The target is a DUF306 domain-containing protein from Terrabacter.

Target sequence: MVDEVLAGTTWVVEQVGGVVTTDPRPQLSFDAEGRVTGSTGVNRVMGRYEAADGMLAVLDAATTRMAGPPEAMEQEQRLLAVLSEPQPLVVDGDHLRLGDAETVALLARPAGT

Starting minibinder sequence: SEEAREKMIKRAIKDLRFFYPELRGLTDEELAEFIAKNDLAGEVESEKEYLAKMAKLLEAYEKEKAEKLAAQ

A model of the two together, with the target as the first chain:
Amino acid sequence: MVDEVLAGTTWVVEQVGGVVTTDPRPQLSFDAEGRVTGSTGVNRVMGRYEAADGMLAVLDAATTRMAGPPEAMEQEQRLLAVLSEPQPLVVDGDHLRLGDAETVALLARPAGT
Amino acid sequence: SEEAREKMIKRAIKDLRFFYPELRGLTDEELAEFIAKNDLAGEVESEKEYLAKMAKLLEAYEKEKAEKLAAQ
Repeated sequence: MVDEVLAGTTWVVEQVGGVVTTDPRPQLSFDAEGRVTGSTGVNRVMGRYEAADGMLAVLDAATTRMAGPPEAMEQEQRLLAVLSEPQPLVVDGDHLRLGDAETVALLARPAGT
Repeated sequence: SEEAREKMIKRAIKDLRFFYPELRGLTDEELAEFIAKNDLAGEVESEKEYLAKMAKLLEAYEKEKAEKLAAQ
């Protein structure tokens, strides 16, 4: 299931797991074929996604396993934890939010708008 | 089958060029050779297996880049 709102979009993650990101910031791209690709800031990430009924699920995700500075590795782990579970999804104006309004798991802005 | 393997190799080439724009100047044959060198040429049974093997291929490329930089 592919959400037309996500297909063809690329996002820069500004906050994940309640923490504002630092450079290099994670990025996520979604295509029309149900694939998600991008970066944790340290590692390349790729997988499948399904978006339906206000929920995003990332399936079969794989990453490279390069090492980075402790802060970047913590940021990576927060991202991977968020992506490891189905999340409420809202695309509102120029922002993407995962998680519910009380417990926001991820906030992102469009890349290169 | 050979058709499935060929399709998988073409997909891997596309993914390599997506992640590493500098590889867009190499031929399909050069990239297929790199893929075979890193044991991705075998058949895969699932999307999960493909993604895991592709991640290892990307790691191999990054290692070669780092080694070449360190040798300068």

Every structure and binding outcome described here is a computed prediction, not a measurement.

## Trial 1: positions 51 and 55

The starting binder is the first template, meaning the best design so far. Swapping its L to W at position 51 and A to N at position 55 gives a far weaker predicted interaction. In the template's third helix, L51 rests against target M46, G47 and D60, and A55 against target T63. The variant cannot be placed reliably. Both new side chains are larger, suggesting crowding, but their effects cannot be separated.

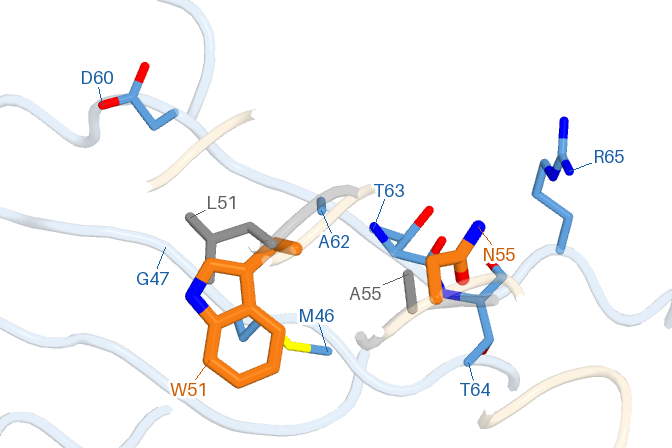
L to W at position 51 and A to N at position 55, overlaid on the template's pose, with old side chains gray, new ones orange, and target residues including M46, D60 and T63 blue. Each close-up shows one of several predicted models, with close polar atoms joined by dashes; the description keeps to bonds found in a majority of the models.

## Trial 2: positions 48 and 62

Upon swapping K to R at position 48 and E to Y at position 62, the complex is predicted to form less readily. Binder K48 originally touches target D60, and binder E62 touches target M66. One swap keeps a positive charge, while the other trades an acid for a ring. With no dependable model of the new complex, the contacts leave the loss unexplained.

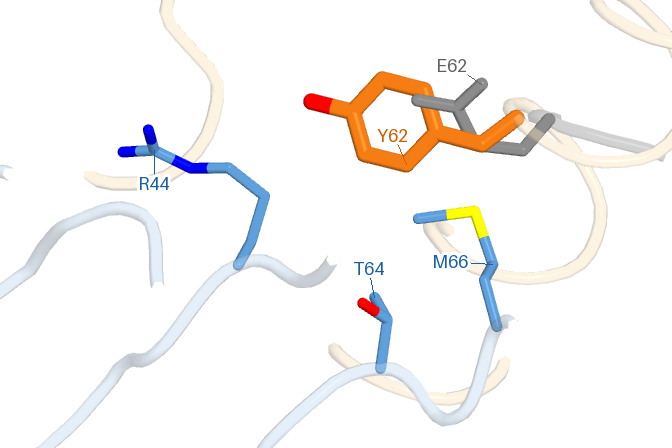
E to Y at position 62, with target R44, T64 and M66.

## Trial 3: positions 47 and 58

Compared with the template, E to M at position 47 plus L to K at position 58 gives far weaker predicted binding. Binder E47 lies against target R48, and binder L58 among target R44, M46 and T64. The variant's placement is uncertain. Lysine would bring positive charge near target R44, and methionine removes negative charge near target R48, so either swap could contribute.

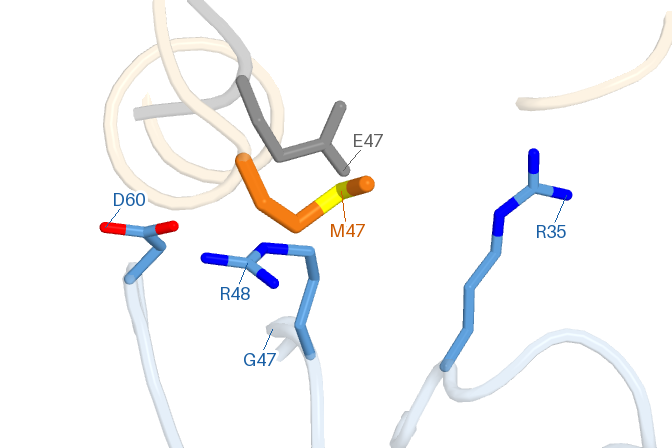
E to M at position 47, overlaid on the template's pose, with target R35, R48 and D60.

## Trial 4: positions 18 and 55

Against the template, F to Q at position 18 with A to W at position 55 is expected to lose heavily on binding. F18, in the binder's first helix, originally meets target T37, while binder A55 meets target T63. No trustworthy arrangement emerges for the variant. Removing one ring may cost packing and adding another may cause crowding, but neither effect is isolated.

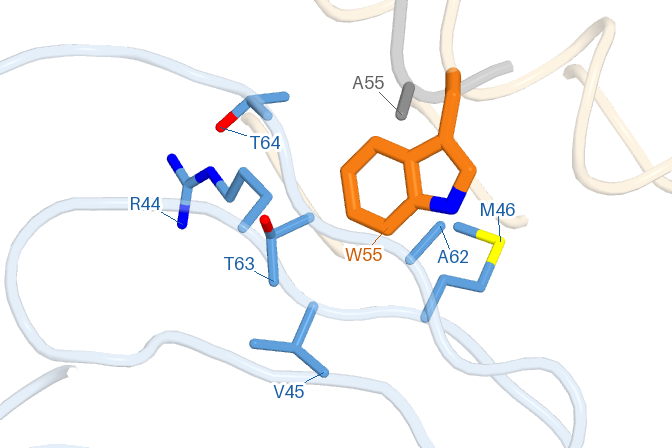
A to W at position 55, with target M46, A62, T63 and T64.

## Trial 5: positions 14 and 47

With K to E at position 14 and E to Y at position 47 in place, the binder is predicted to outperform the template. Binder K14 holds a positive charge near target R35, whereas E14 only grazes that residue. Binder Y47 keeps the contact with target R48 and also reaches target D60, which binder L51 releases.

Binder D15 gains a salt bridge to target R35, binder R11 no longer sits close to that arginine, and binder F18 adds contacts with target D31 and R35. Reduced repulsion and broader aromatic packing are both plausible contributors. Both swaps enter the template.

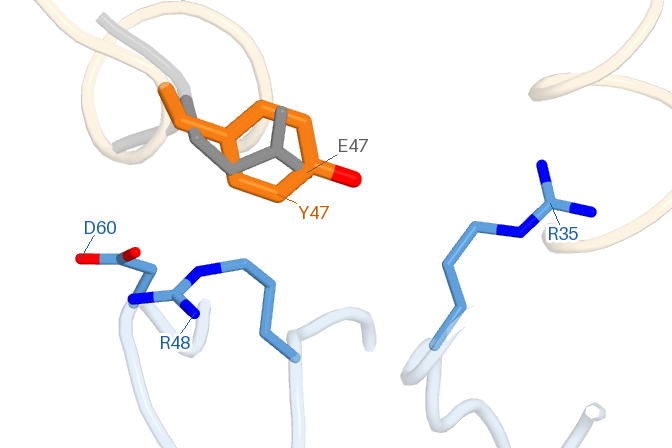
E to Y at position 47, with target R35, R48 and D60.

## Trial 6: position 19

The interaction made by the variant with F to M at position 19 loses much of its predicted strength against the template. Binder F19 nestles against target R35, T37 and M46, with backbone hydrogen bonds to target T37 and R44. The methionine variant has no reliable placement. Methionine is hydrophobic but flexible, so the site may depend on a flat, rigid ring.

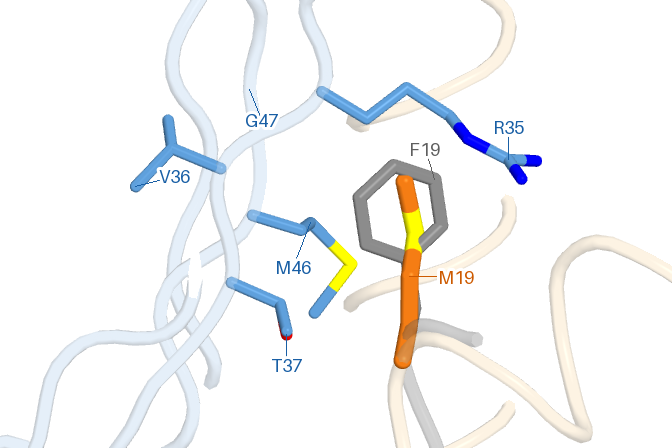
F to M at position 19, with target R35, T37 and M46.

## Trial 7: position 55

Upon swapping A to Y at position 55, the complex is predicted to form far less readily. Binder A55 reaches target T63 with only a methyl group, implying that the helix runs close to the target here. The variant's contacts cannot be assigned, but a tyrosine ring probably lacks room. Unlike the earlier pairs, this trial isolates the position.

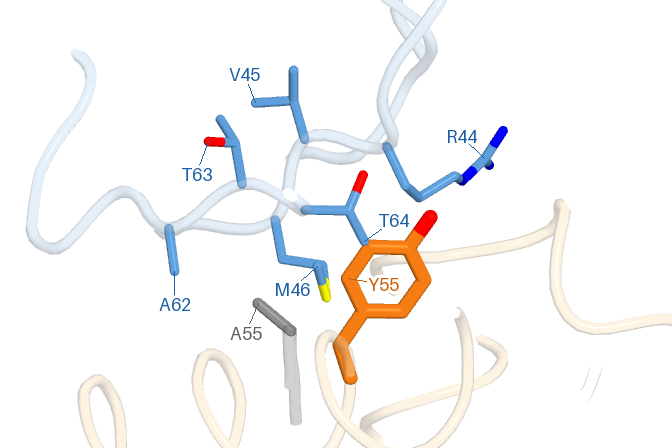
A to Y at position 55, overlaid on the template's pose, with target M46, T63 and T64.

## Trial 8: position 18

Relative to the template, F to E at position 18 gives weaker predicted binding. Binder F18 spreads across target D31, R35, V36 and T37. Glutamate gives up that packing and puts a negative charge near target D31. Binder L51 regains target D60, apparently too little to offset the missing ring and likely repulsion.

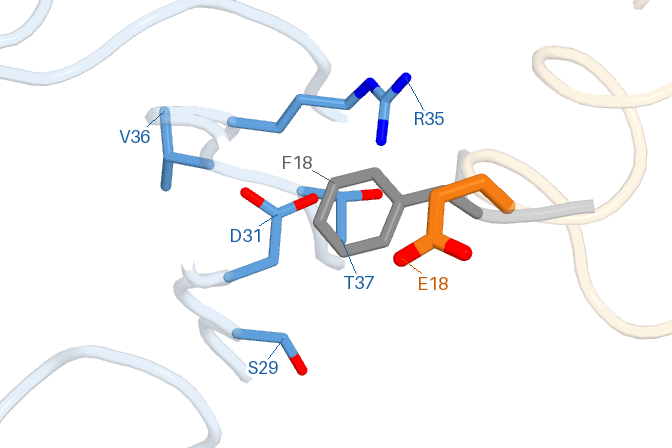
F to E at position 18, with target D31, R35, V36 and T37.

## Trial 9: position 19

Against the template, F to L at position 19 is expected to lose by a wide margin on binding. The swap removes the ring lying against target R35, T37 and M46, and the binder's position becomes uncertain. Leucine, like methionine, preserves hydrophobicity, strengthening the inference that shape matters here.

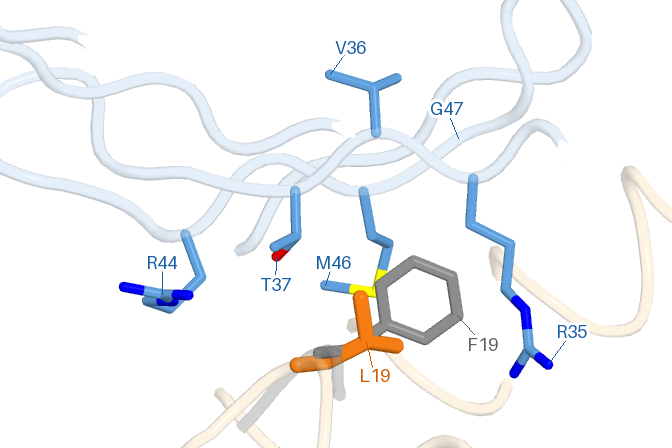
F to L at position 19, with target R35, T37, R44 and M46.

## Trial 10: position 14

With E to D at position 14 in place, the binder outperforms the template in predicted binding. Where binder E14 merely brushes target R35, D14 forms a salt bridge with it, despite lying near the negative charge of target E33. Binder A55 also gains contact with target M46, and binder K63 with target M66. The swap preserves charge, so the shorter side chain probably positions its carboxylate better. D14 joins the template.

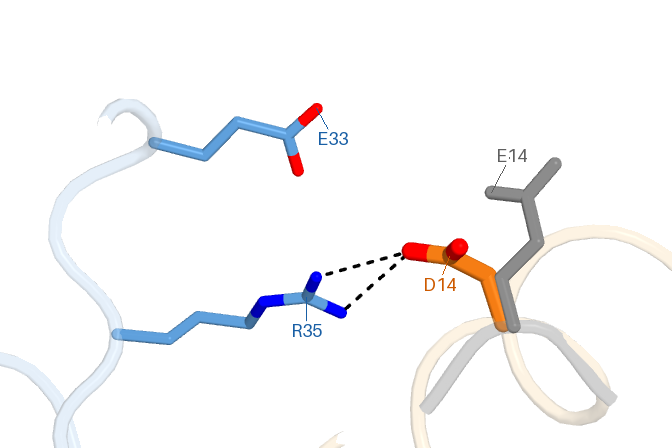
E to D at position 14, with target E33 and R35.

## Trial 11: position 19

The interaction made with F to K at position 19 is predicted to be far weaker than the template's. Binder F19 sits against target R35, T37 and M46, and no convincing complex emerges with lysine there. The swap presumably both sacrifices ring packing and brings a positive charge toward target R35.

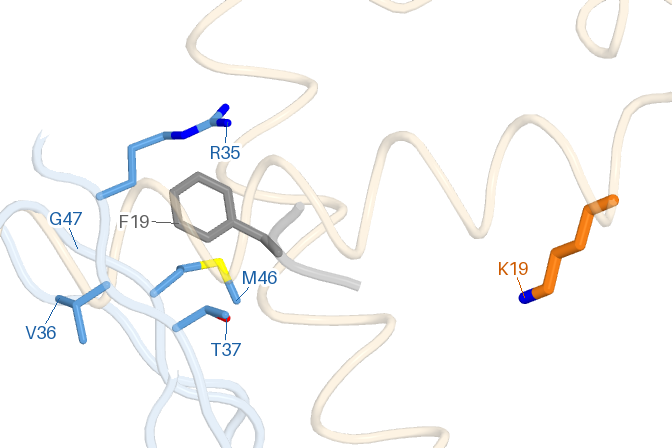
F to K at position 19, overlaid on the template's pose, with target R35, T37 and M46.

## Trial 12: position 55

Upon swapping A to R at position 55, the complex is expected to form far less readily. Binder A55 now fits against target M46, A62 and T63, while the arginine variant cannot be positioned with confidence. Arginine and tyrosine differ chemically but share bulk, making lack of space the simplest explanation for both results.

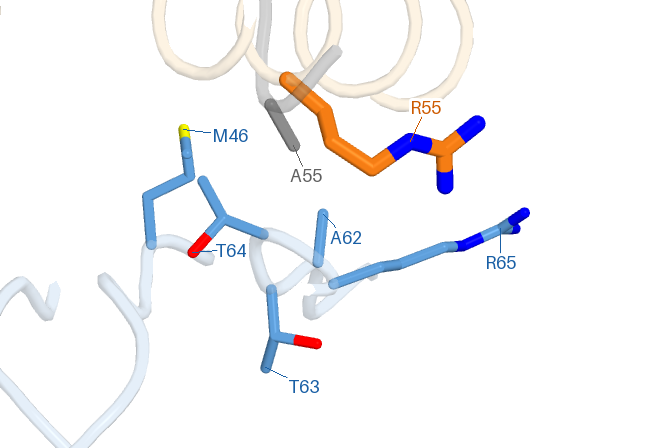
A to R at position 55, with target M46, A62 and T63.

## Trial 13: position 47

Set beside the template, Y to W at position 47 gives weaker predicted binding. Both rings lie against target R48 and D60, so the contacts do not explain the difference. Tyrosine's hydroxyl or smaller size may suit this polar patch better.

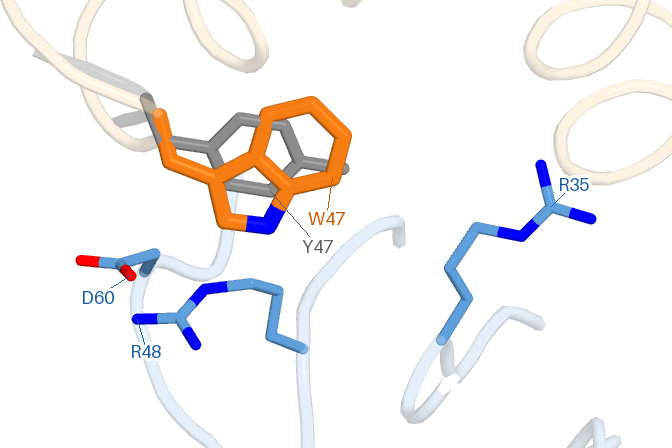
Y to W at position 47, with target R35, R48 and D60.

## Trial 14: positions 18 and 44

Against the template, F to D at position 18 with V to I at position 44 is predicted to lose on binding. Binder D18 forms a salt bridge with target R35 but lacks the ring's contacts with target D31, V36 and T37. Binder D14 loses its own bridge to that arginine, and binder F19 loses its backbone hydrogen bond to target T37.

One salt bridge thus replaces another, and added packing by binder A55 and L58 seems not to compensate. Neither residue at binder loop position 44 touches the target steadily, although an indirect effect remains possible.

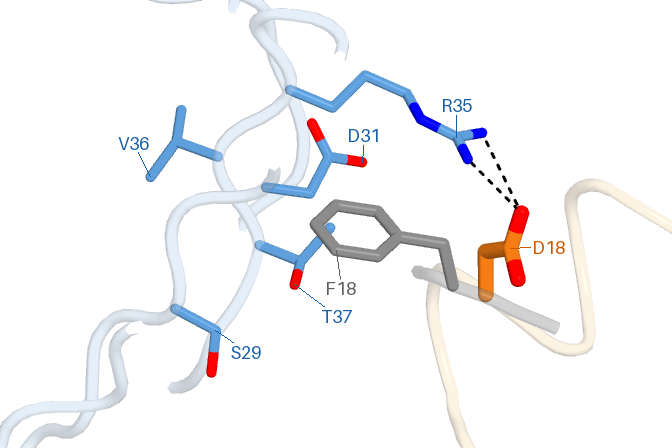
F to D at position 18, with target D31, R35, V36 and T37.

## Trial 15: position 19

With F to L at position 19 in place, this time alongside D14, the binder is predicted to fall far short of the template. Removing the ring from target R35, T37 and M46 again leaves no dependable arrangement. The template's added salt bridge evidently does not make leucine an adequate substitute.

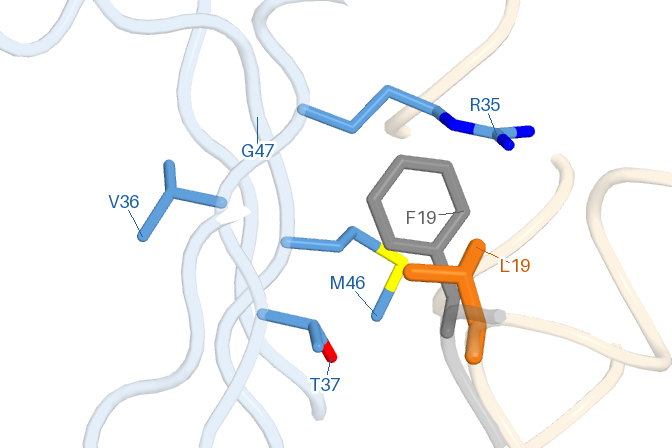
F to L at position 19, with target R35, V36, T37 and M46.

## Trial 16: position 63

The interaction made with K to E at position 63 keeps about the template's predicted strength. Binder K63 touches target M66, whereas E63 has no persistent target contact. Reversing the charge and losing the contact change little, suggesting a peripheral position. The template keeps K63.

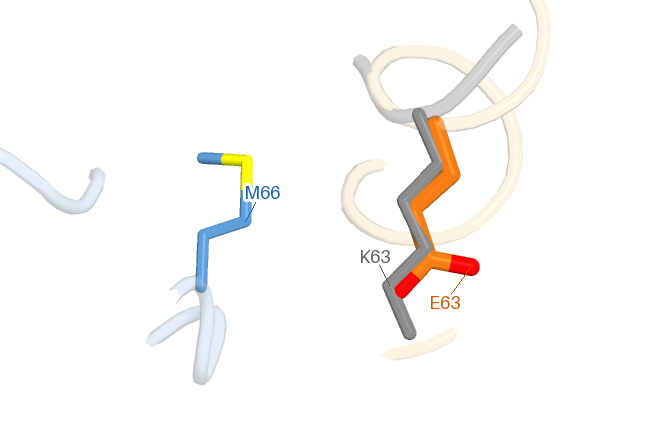
K to E at position 63, with target M66.

## Trial 17: position 20

Upon swapping Y to T at position 20, the complex is predicted to form far more readily. Y20, in a binder loop, leans on target R44, while the smaller T20 only skims target M46. Target R44 now forms a salt bridge with binder E22, and binder K48 gains a hydrogen bond to the backbone of target A61.

Binder F19 shifts its packing from target T37 to V36 and loses its backbone hydrogen bond to target R44, while binder L58 leaves target M46. The benefit probably arises indirectly, with removal of the ring letting the interface settle differently. T20 enters the template.

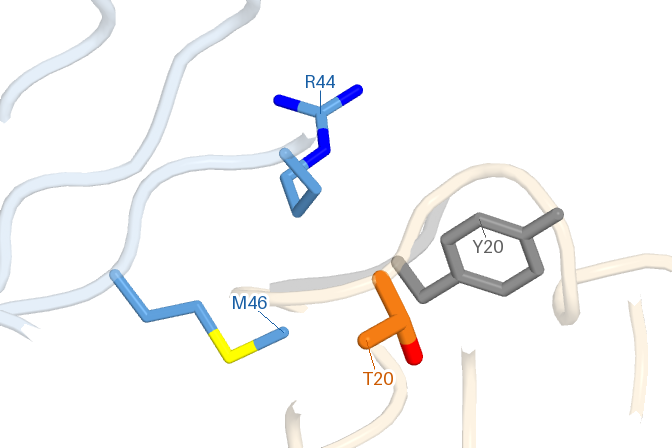
Y to T at position 20, with target R44 and M46.

## Trial 18: position 18

Compared with the template, F to L at position 18 gives far weaker predicted binding. Leucine retains target R35 and T37 but misses D31 and V36. Neighboring binder F19 also loses target R35 and V36 while regaining T37. Gains elsewhere, including a salt bridge from binder E62 to target R44, do not make up the difference. The ring at position 18 may both cover the strand surface and help seat its neighbor.

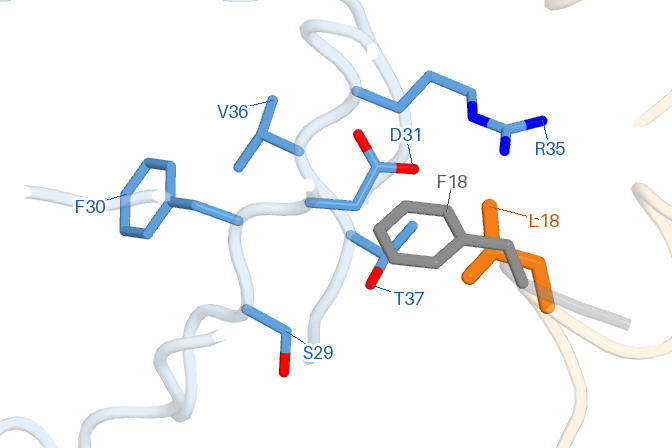
F to L at position 18, with target D31, R35, V36 and T37.

## The resulting design

The best design comes from trial 17 and is predicted to bind far better than the start. Its net swaps are K to D at position 14, Y to T at position 20 and E to Y at position 47.

Final sequence: SEEAREKMIKRAIDDLRFFTPELRGLTDEELAEFIAKNDLAGEVESYKEYLAKMAKLLEAYEKEKAEKLAAQ

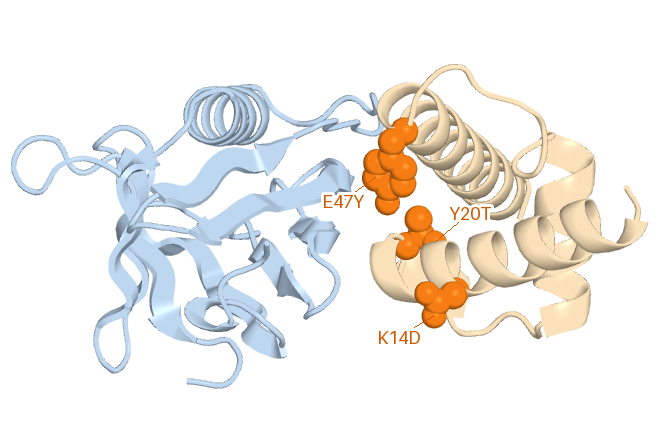
The whole final complex, with the target pale blue, the binder pale orange and side chains that differ from the start as orange spheres.

## What the target wants

The predictions favor phenylalanine at binder positions 18 and 19, covering the strand surface around target R35, V36 and T37. Every replacement tried does worse, including hydrophobic ones. Nearby, they favor aspartate at position 14, which joins binder D15 in pairing with target R35. At loop position 20, threonine is preferred to tyrosine, probably because it lets binder E22 reach target R44.

On the binder's third helix, the predictions favor tyrosine at position 47, against target R48 and D60, and a small alanine at position 55, against target M46, T63 and T64. Binder L51 and L58 supply hydrophobic packing and seem worth keeping, though each is changed only in a paired swap. Binder position 63 tolerates either charge.

The changes to avoid, by these predictions, are loss of either phenylalanine ring, added bulk at position 55, tryptophan at position 47 and, more tentatively, extra positive charge facing target R35 or R44.